# Mutating an antibody Fv against a FixJ family two-component response regulator

Target sequence: MTENSTGDVLALIPYDMQRSMRYLVNAVVGVLTICDNADDFAQHSRQKIYAVALIPASLPTQEWWTLWGLLSTMEPQPSILVYTLSSDFPMWSAVLEAGGFDVLVAPFTEVNLRTAVESATNYFYQRLTY

Starting Fv, numbered sequentially along each chain: VH: QVQLQQSGTELKKPGASVKISCKATGYIFIMFHIEWIKQRPGHGLEWIGEIYPYNGYTNYNENFKGKATFTANTSSNTVYMQLSSLTSEDSAVYYCARKTGRYVLKYWGQGTLVTVSA VL: DIVMTQSQKFMSTSVGDRVSVTCKASQNIYKYLAWYQEKPGQSPKTLIYSASTRDSGVPDRFTGSASGTDFTLTITNVQSEDLAEYFCQQTLSRRLTFGGGTKLEIK

Here is the predicted structure of the unmutated complex.
């Protein structure tokens, strides 16, 4: 029996990276879990089903690959949103090709975050099978 | 430029096993799953399963559990599929493939013909 | 599993004709459908993804369409090099499933 969690977002927002991002995500997401480090993110990811995973592009290399592997192998897989401060994020096309839902580039607004999270949520529920 | 190069044709007897390799170049090997696809004449394409090379996580089609086993060698950018206890029903062309966003199989290996006969 | 059905296993046509290959999904898959072309002696090649978007380098004479769970690959002005087997694949679920294929002969 599969248990579903409607519209839940799991976000990794390291404390020292983007305080404004924490504000914006809280403003647009109704059911939200925010983690400030990769280990906490991984722990939460195993405890319930999330529709959307929001992770930063600028993690240390080993943490990035560990989280990508975790998210890419989940059942059901959340829609993966990667966010970055840099418009020249070199892995943009690789993220999308590897199954990331979208890459979000600063500056972040309530509108672009809401649109991305809603689209990602919709895609997750479209992928759920009975 | 993404390229998947598979090992060559295999002729095997029933009961044997075979190991097919798929060497990947032109992309970040550990970032992508590799899919394995079976093609028999008249049976179309069947998804066997996938492997995530970074950590070796595998996901098998239920119909191939116990038949197929995937492994990866990240130092050589190569994934392997072993087929065990071969029967004539395992005679097929086997492809490795890498999907692009939302599960489209953009990049295919050239295929490996496995023939199982007494 | 999402079952993809291509009821036409074989089709025959002539150069210059219009032909339609059909594919039906066992459930709603929205627009998440790809078409592949496998020419003799070659590995499959992506033609269409997202039901109607042509992959890079695919001629305009290949078009994809959808109505509910019915999907159609239409080839207009058929050319001799279109001799191939055509497969649909749902791209909604990570447990990939394919149609049984349609072999197109060109006379």
């Amino acid at each position: 029996m599969t248990e579903n969690s409607t519209g839940d977002v799991l976000a990794l927002i390291p404390y020292d990276m983007q305080r404004s991002m924490r504000y914006l995500v809280n403003a647009v997401v109704g059911v939200l879990t925010i983690c400030d480090n990769a280990d906490d993110f991984a722990q939460h990811s195993r405890q319930k089903i999330y529709a959307v995973a929001l992770i930063p592009a600028s993690l240390p290399t080993q943490e990035w690959w560990t989280l990508w592997g975790l998210l890419s192998t989940m059942e059901p897989q959340p829609s993966i949103l990667v966010y970055t401060l840099s418009s020249d994020f070199p892995m943009w096309s690789a993220v999308l090709e590897a199954g990331g839902f979208d890459v979000l580039v600063a500056p972040f607004t309530e509108v672009n975050l809401r649109t991305a999270v809603e689209s990602a949520t919709n895609y997750f529920y479209q992928r759920l099978t009975y | 430029q993404v390229q998947l190069q598979q090992s060559g044709t295999e002729l095997k007897k029933p009961g044997a096993s075979v190991k097919i390799s798929c060497k990947a170049t032109g992309y970040i090997f550990i970032m992508f799953h590799i899919e394995w696809i079976k093609q028999r004449p008249g049976h179309g394409l069947e998804w066997i399963g996938e492997i995530y090379p970074y950590n070796g996580y595998t996901n098998y089609n239920e119909n191939f559990k116990g038949k197929a086993t995937f492994t990866a060698n990240t130092s050589s950018n190569t994934v392997y599929m072993q087929l065990s206890s071969l029967t004539s029903e395992d005679s097929a062309v086997y492809y490795c493939a890498r999907k692009t966003g939302r599960y489209v199989l953009k990049y295919w290996g050239q295929g490996t013909l496995v023939t199982v006969s007494a | 599993d999402i079952v993809m059905t291509q009821s036409q296993k074989f089709m025959s046509t002539s150069v210059g004709d219009r032909v339609s290959v059909t594919c039906k999904a066992s459930q709603n898959i929205y627009k998440y459908l790809a078409w592949y072309q496998e020419k003799p002696g070659q590995s499959p090649k992506t033609l269409i993804y997202s039901a109607s978007t042509r992959d890079s380098g695919v001629p305009d004479r290949f078009t994809g369409s959808a109505s509910g769970t019915d999907f159609t690959l239409t080839i207009t002005n058929v050319q001799s090099e279109d001799l191939a087997e055509y497969f649909c694949q749902q791209t909604l679920s990570r447990r990939l499933t394919f149609g049984g294929g349609t072999k197109l002969e060109i006379k």

All structures here are computed, as is each judgment of how a mutation affects binding; nothing is measured.

## Step 1

Tryptophan goes in place of heavy His33, which packs against target Ser72 and hydrogen-bonds to its backbone. Asparagine replaces heavy Thr100, which rests on target Glu97.

Computed binding goes up, and this design becomes the template. Trp33 keeps both contacts and also reaches target Thr73, while Asn100 still meets Glu97. The larger ring probably covers more of the helix, although neither mutation is tested alone.

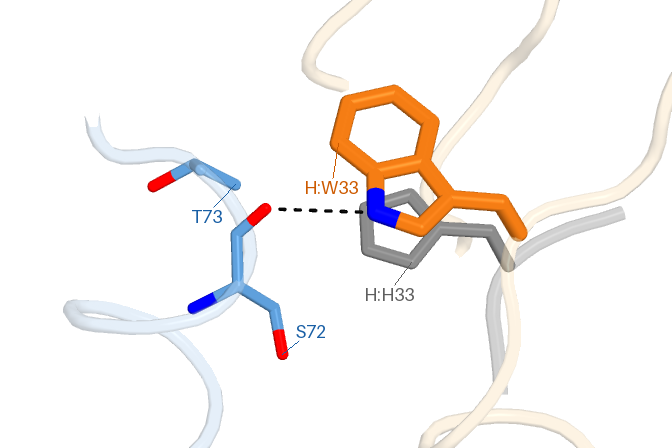
Tryptophan (orange) in place of heavy His33 (gray), with target Ser72 and Thr73 (blue). The close-ups each come from a single predicted structure, whose polar contacts are dashed; the text counts only contacts that most of the models share.

## Step 2

Serine replaces heavy Lys99, which grazes target Glu97, and alanine replaces heavy Asn100, which packs against it.

The pair is predicted to be tolerated, without a gain, so the template stays. The contacts are unchanged, suggesting that neither the lysine's charge nor the asparagine's amide is essential.

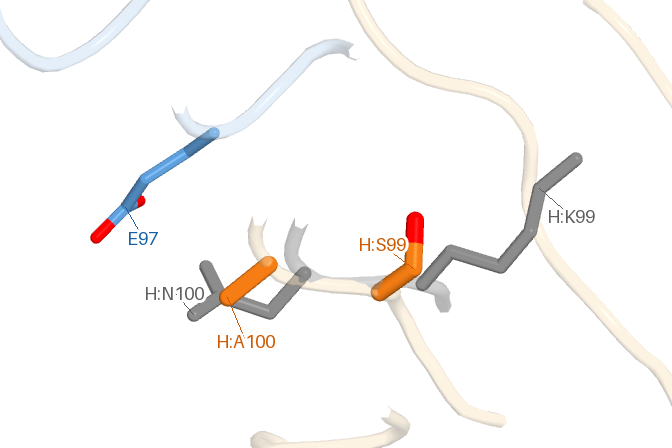
Serine and alanine in place of heavy Lys99 and Asn100, with target Glu97.

## Step 3

Phenylalanine replaces heavy Tyr54, which lies on target Trp65 and Thr66. Valine replaces heavy Arg102, which packs against target Gln77, Gly99 and Tyr123 and hydrogen-bonds to Gln77 and the Gly99 backbone.

Predicted affinity decreases, and both mutations are dropped. Phe54 trades Thr66 for target Gln62. Val102 only brushes Gln77 and Gly99, and is probably too short to replace the arginine's contacts.

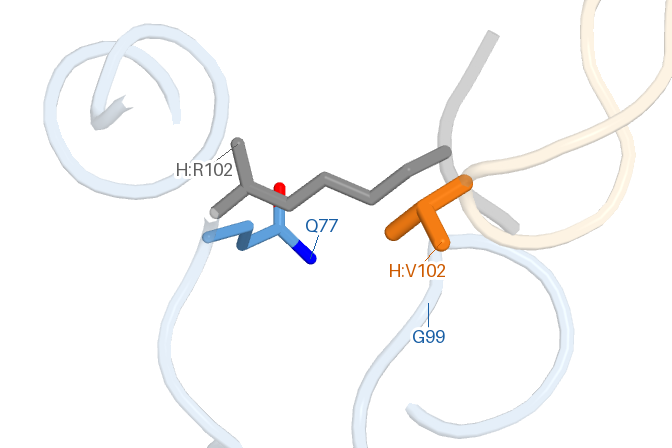
Valine in place of heavy Arg102, with target Gln77 and Gly99 and the old binder overlaid on the new pose.

## Step 4

Leucine goes in place of heavy Met31, which nestles among target Trp65, Trp68, Met91, Ala94, Val95 and Ala98. Phenylalanine replaces heavy Tyr103, in marginal contact with target Gln77 and Arg127.

The modelled interface deteriorates sharply, and the template is kept. Leu31 loses Trp65, Met91 and Val95, while Phe103 stays peripheral. The salt bridge from light Arg94 to target Glu75 also disappears. Branched leucine may be unable to follow flexible methionine into this hydrophobic pocket.

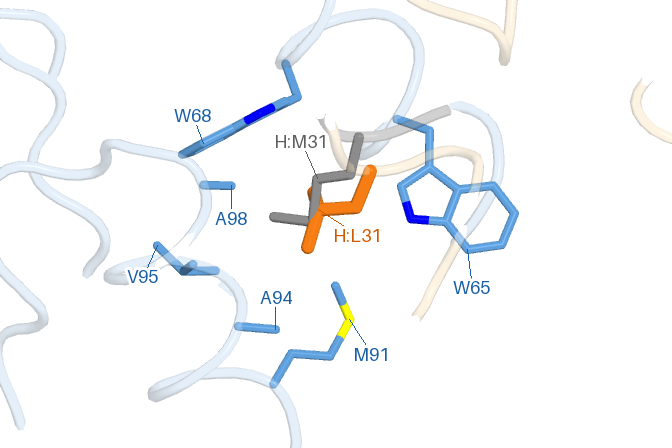
Leucine in place of heavy Met31, with target Trp65, Trp68, Met91 and Val95.

## Step 5

Leucine replaces heavy Ile30, which sits against target Trp65, and methionine replaces heavy Tyr103, near target Gln77 and Arg127.

The combination is predicted to be severely damaging and is discarded. No reliable pose emerges, so contacts cannot show which mutation is responsible.

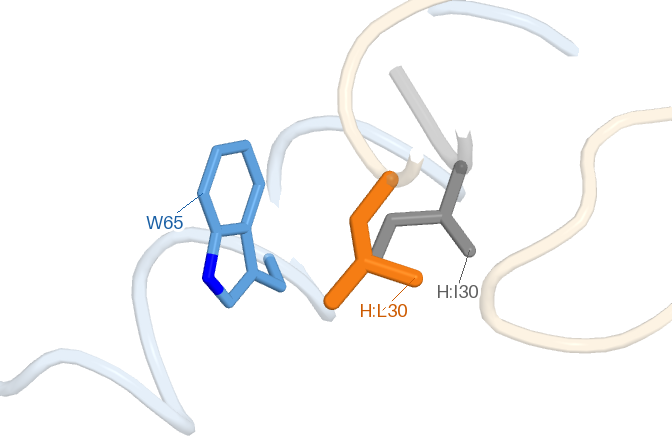
Leucine in place of heavy Ile30, with target Trp65.

## Step 6

Leucine replaces heavy Ile28, another neighbour of target Trp65. Serine replaces heavy Arg102, which spans target Gln77, Gly99 and Tyr123.

The modelled interaction gets weaker, so the template stands. Leu28 adds target Met91, but Ser102 makes only glancing contacts, and light Tyr32 leaves Tyr123. As with valine, a small residue at heavy 102 seems to leave this surface underfilled.

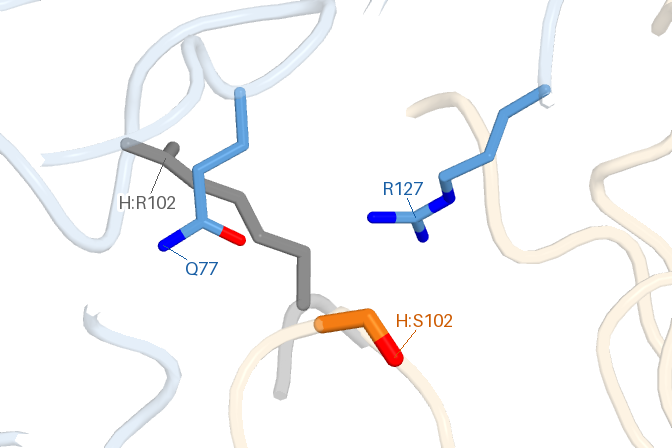
Serine in place of heavy Arg102, with target Gln77 and Arg127 and the old binder overlaid on the new pose.

## Step 7

Arginine goes in place of heavy Gly101, which shares a backbone-to-backbone hydrogen bond with target Glu97. Asparagine replaces light Leu92, which packs on target Gln126 and Arg127.

Computed binding goes down steeply, and neither mutation is kept. The backbone bond survives, but Asn92 has no stable contact, and light Tyr30 and Tyr32 lose their packing on target Gln126 and Tyr123, respectively. Losing the leucine may loosen the light chain's hold, and arginine may crowd the heavy loop.

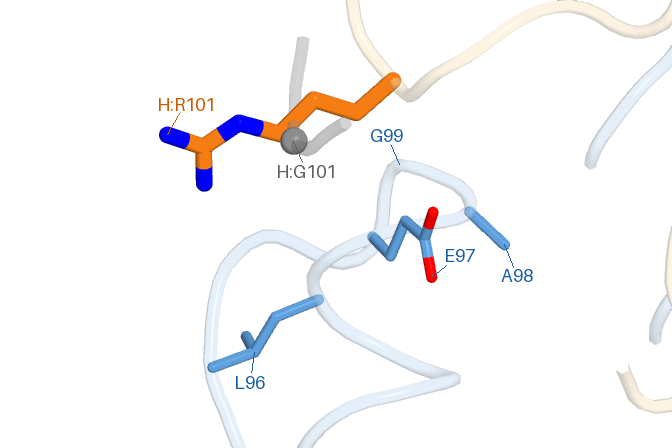
Arginine in place of heavy Gly101, with target Leu96 to Gly99.

## Step 8

Phenylalanine replaces heavy Tyr52, which lies against target Gly69 and Ser72. Tyrosine replaces heavy Arg102, which contacts target Gln77, Gly99 and Tyr123 but sits near the like charge of target Arg127.

The modelled interface improves, making this the new template. Phe52 adds target Thr73, while Tyr102 packs only on Tyr123, giving up the arginine's hydrogen bonds. A neutral ring plausibly keeps useful bulk while relieving repulsion, though Phe52 may also contribute.

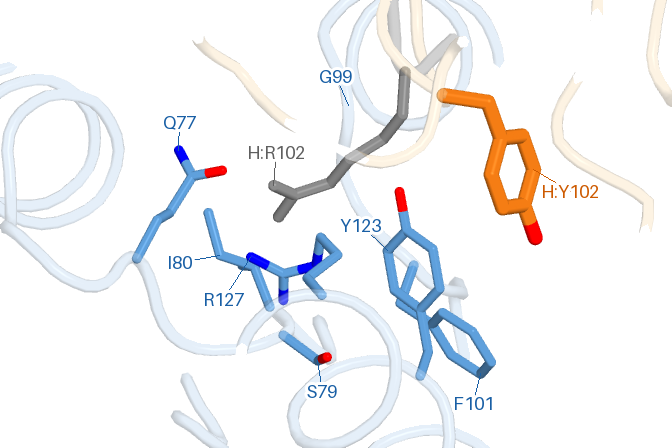
Tyrosine in place of heavy Arg102, with target Gln77, Gly99, Tyr123 and Arg127.

## Step 9

Histidine replaces heavy Asn59, which hardly reaches target Glu75. Tryptophan replaces light Leu92, now against target Gln126, Arg127 and Tyr130.

Predicted affinity decreases greatly, and the template is unchanged. His59 gains a hydrogen bond to Glu75 and Trp92 keeps the leucine's partners, so the contacts do not explain the loss.

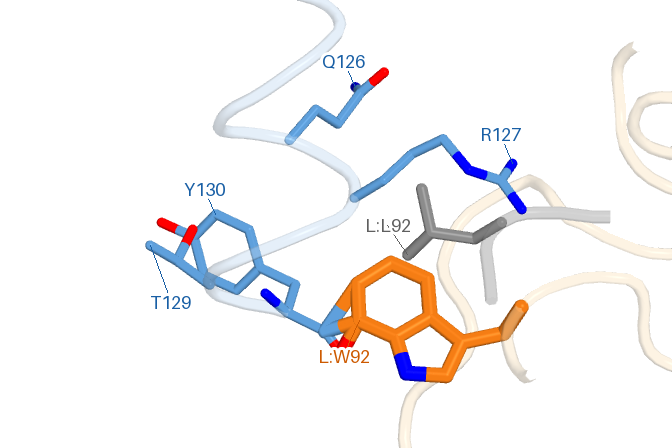
Tryptophan in place of light Leu92, with target Gln126, Arg127 and Tyr130.

## Step 10

Valine goes in place of heavy Ile30, beside target Trp65, and threonine in place of heavy Tyr102, beside target Tyr123.

Computed binding goes down, and both are set aside. Val30 no longer holds Trp65, while Thr102 still touches Tyr123. Both side chains are smaller and probably cover less of the target's aromatic rings.

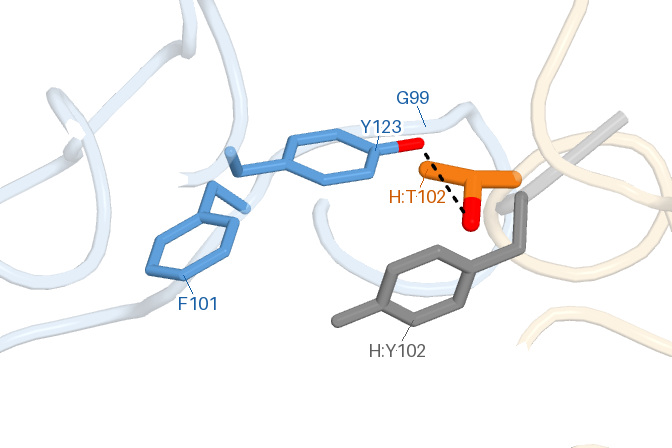
Threonine in place of heavy Tyr102, with target Gly99, Phe101 and Tyr123.

## Step 11

Aspartate replaces heavy Ile30 at target Trp65, and arginine returns in place of heavy Tyr102 at target Tyr123.

This pair is predicted to be damaging and is not retained. Asp30 still meets Trp65, and Arg102 keeps Tyr123 while adding packing and a backbone hydrogen bond with target Phe101. Heavy Tyr54 loses target Thr66. Charged groups may suit these aromatic surfaces less well than the residues they replace.

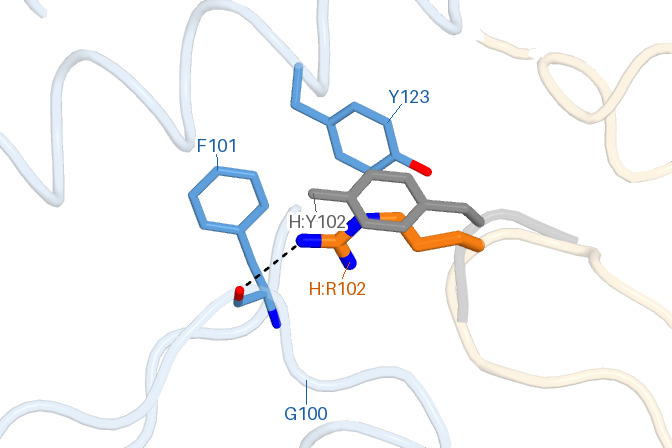
Arginine in place of heavy Tyr102, with target Gly100, Phe101 and Tyr123.

## Step 12

Phenylalanine replaces heavy Tyr54, on target Trp65 and Thr66, and aspartate replaces heavy Asn59, at the edge of target Glu75.

The modelled interaction gets much weaker, so the template remains. The pose shifts: Phe54 again trades Thr66 for target Gln62, and Asp59 makes no lasting contact. Heavy Met31 and Trp33 lose their hydrogen bonds to target Trp68 and Ser72, respectively. Repulsion between Asp59 and Glu75 could contribute, as could the missing tyrosine hydroxyl.

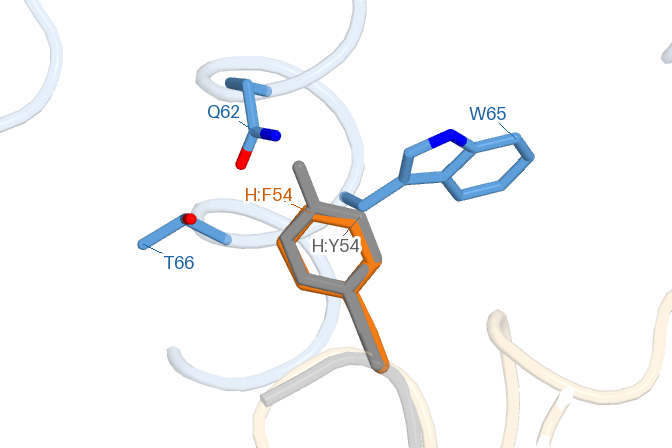
Phenylalanine in place of heavy Tyr54, with target Gln62, Trp65 and Thr66 and the old binder overlaid on the new pose.

## Step 13

Aspartate replaces heavy Gly101, the backbone partner of target Glu97. Lysine replaces light Tyr32, which packs on target Tyr123 and Gln126 and hydrogen-bonds to the latter.

Predicted affinity decreases drastically, and the pair is dropped. The model finds no trustworthy pose, leaving the cause uncertain. Both charges tried at heavy 101 accompany large losses, hinting that the position needs glycine's small size or flexibility.

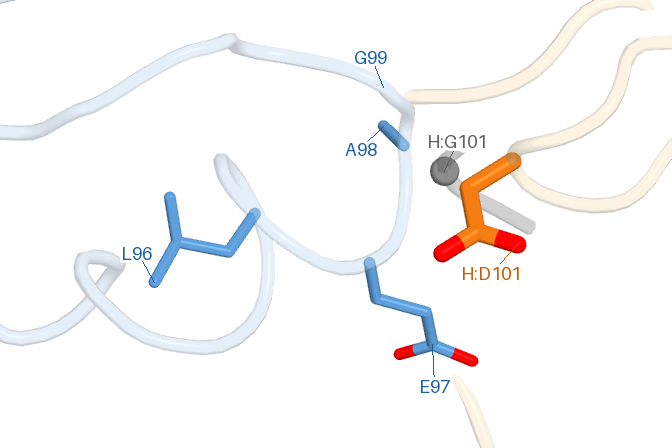
Aspartate in place of heavy Gly101, with target Leu96 to Gly99.

## Step 14

Asparagine goes in place of heavy Tyr54, on target Trp65 and Thr66. Threonine replaces light Ser93, which has no consistent target contact.

The pair is predicted to be advantageous and joins the template. Asn54 hydrogen-bonds to the Trp65 backbone, heavy Asn55 bonds to the backbone of target Gly69, and heavy Phe52 reaches target Trp68. Thr93 just grazes target Arg127. A compact polar residue may let the heavy loop settle against the helix as phenylalanine cannot, although its effect is not separated from that of Thr93.

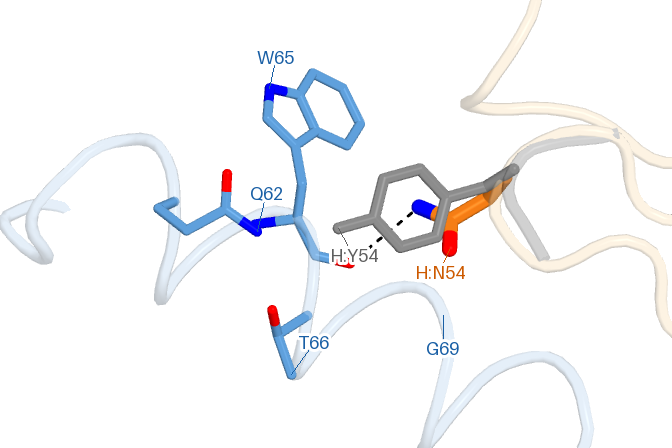
Asparagine in place of heavy Tyr54, with target Gln62, Trp65, Thr66 and Gly69.

## Step 15

Asparagine replaces heavy Met31, which fills the target's hydrophobic pocket and makes a backbone hydrogen bond to target Trp68. Glutamine replaces light Thr91, whose backbone bonds to target Arg127.

Computed binding goes far down, and the template is retained. No dependable pose is available to inspect, but a short polar amide seems a poor match for a pocket where leucine also falls short.

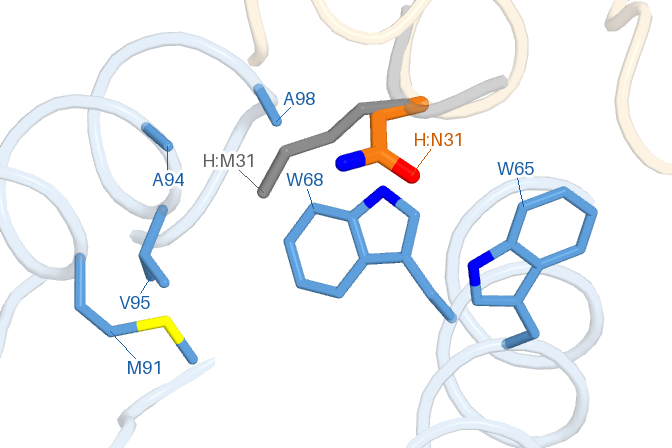
Asparagine in place of heavy Met31, with target Trp65, Trp68, Met91 and Val95.

## The resulting design

The best design is the template from step 14, carrying heavy Trp33, Phe52, Asn54, Asn100 and Tyr102 and light Thr93. Its interface is confidently modelled, and its predicted binding is far stronger than at the start.

Final sequence: VH: QVQLQQSGTELKKPGASVKISCKATGYIFIMFWIEWIKQRPGHGLEWIGEIFPNNGYTNYNENFKGKATFTANTSSNTVYMQLSSLTSEDSAVYYCARKNGYYVLKYWGQGTLVTVSA VL: DIVMTQSQKFMSTSVGDRVSVTCKASQNIYKYLAWYQEKPGQSPKTLIYSASTRDSGVPDRFTGSASGTDFTLTITNVQSEDLAEYFCQQTLTRRLTFGGGTKLEIK

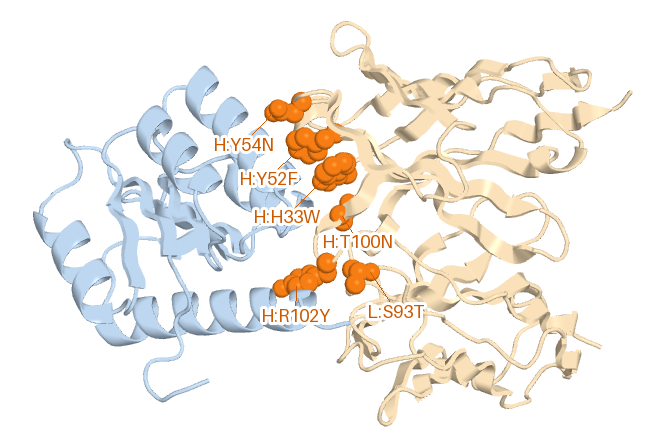
The final complex, with the target pale blue, the binder pale orange and side chains that differ from the start as orange spheres.

## What the predictions favor

Because mutations come in pairs, preferences at single positions are inferences. The target's hydrophobic patch around Trp65, Trp68 and Val95 favors flexible methionine at heavy 31, flanked by isoleucines at 28 and 30. The target helix from Trp65 to Thr73 favors aromatic rings at heavy 33 and 52 and backbone-binding asparagines at heavy 54 and 55.

Target Glu97 is held by the backbone of heavy Gly101 and a salt bridge from heavy Arg98, while heavy 99 and 100 accept smaller residues. Target Tyr123, Gln126 and Arg127 favor tyrosines at heavy 102 and 103 and light 32, with leucine at light 92. Light Arg94 supplies a positive partner for target Glu75.

The predictions argue against small residues at heavy 102, charge at heavy 101, phenylalanine at heavy 54, and replacing heavy Ile30, Met31 or Asn59 or light Leu92.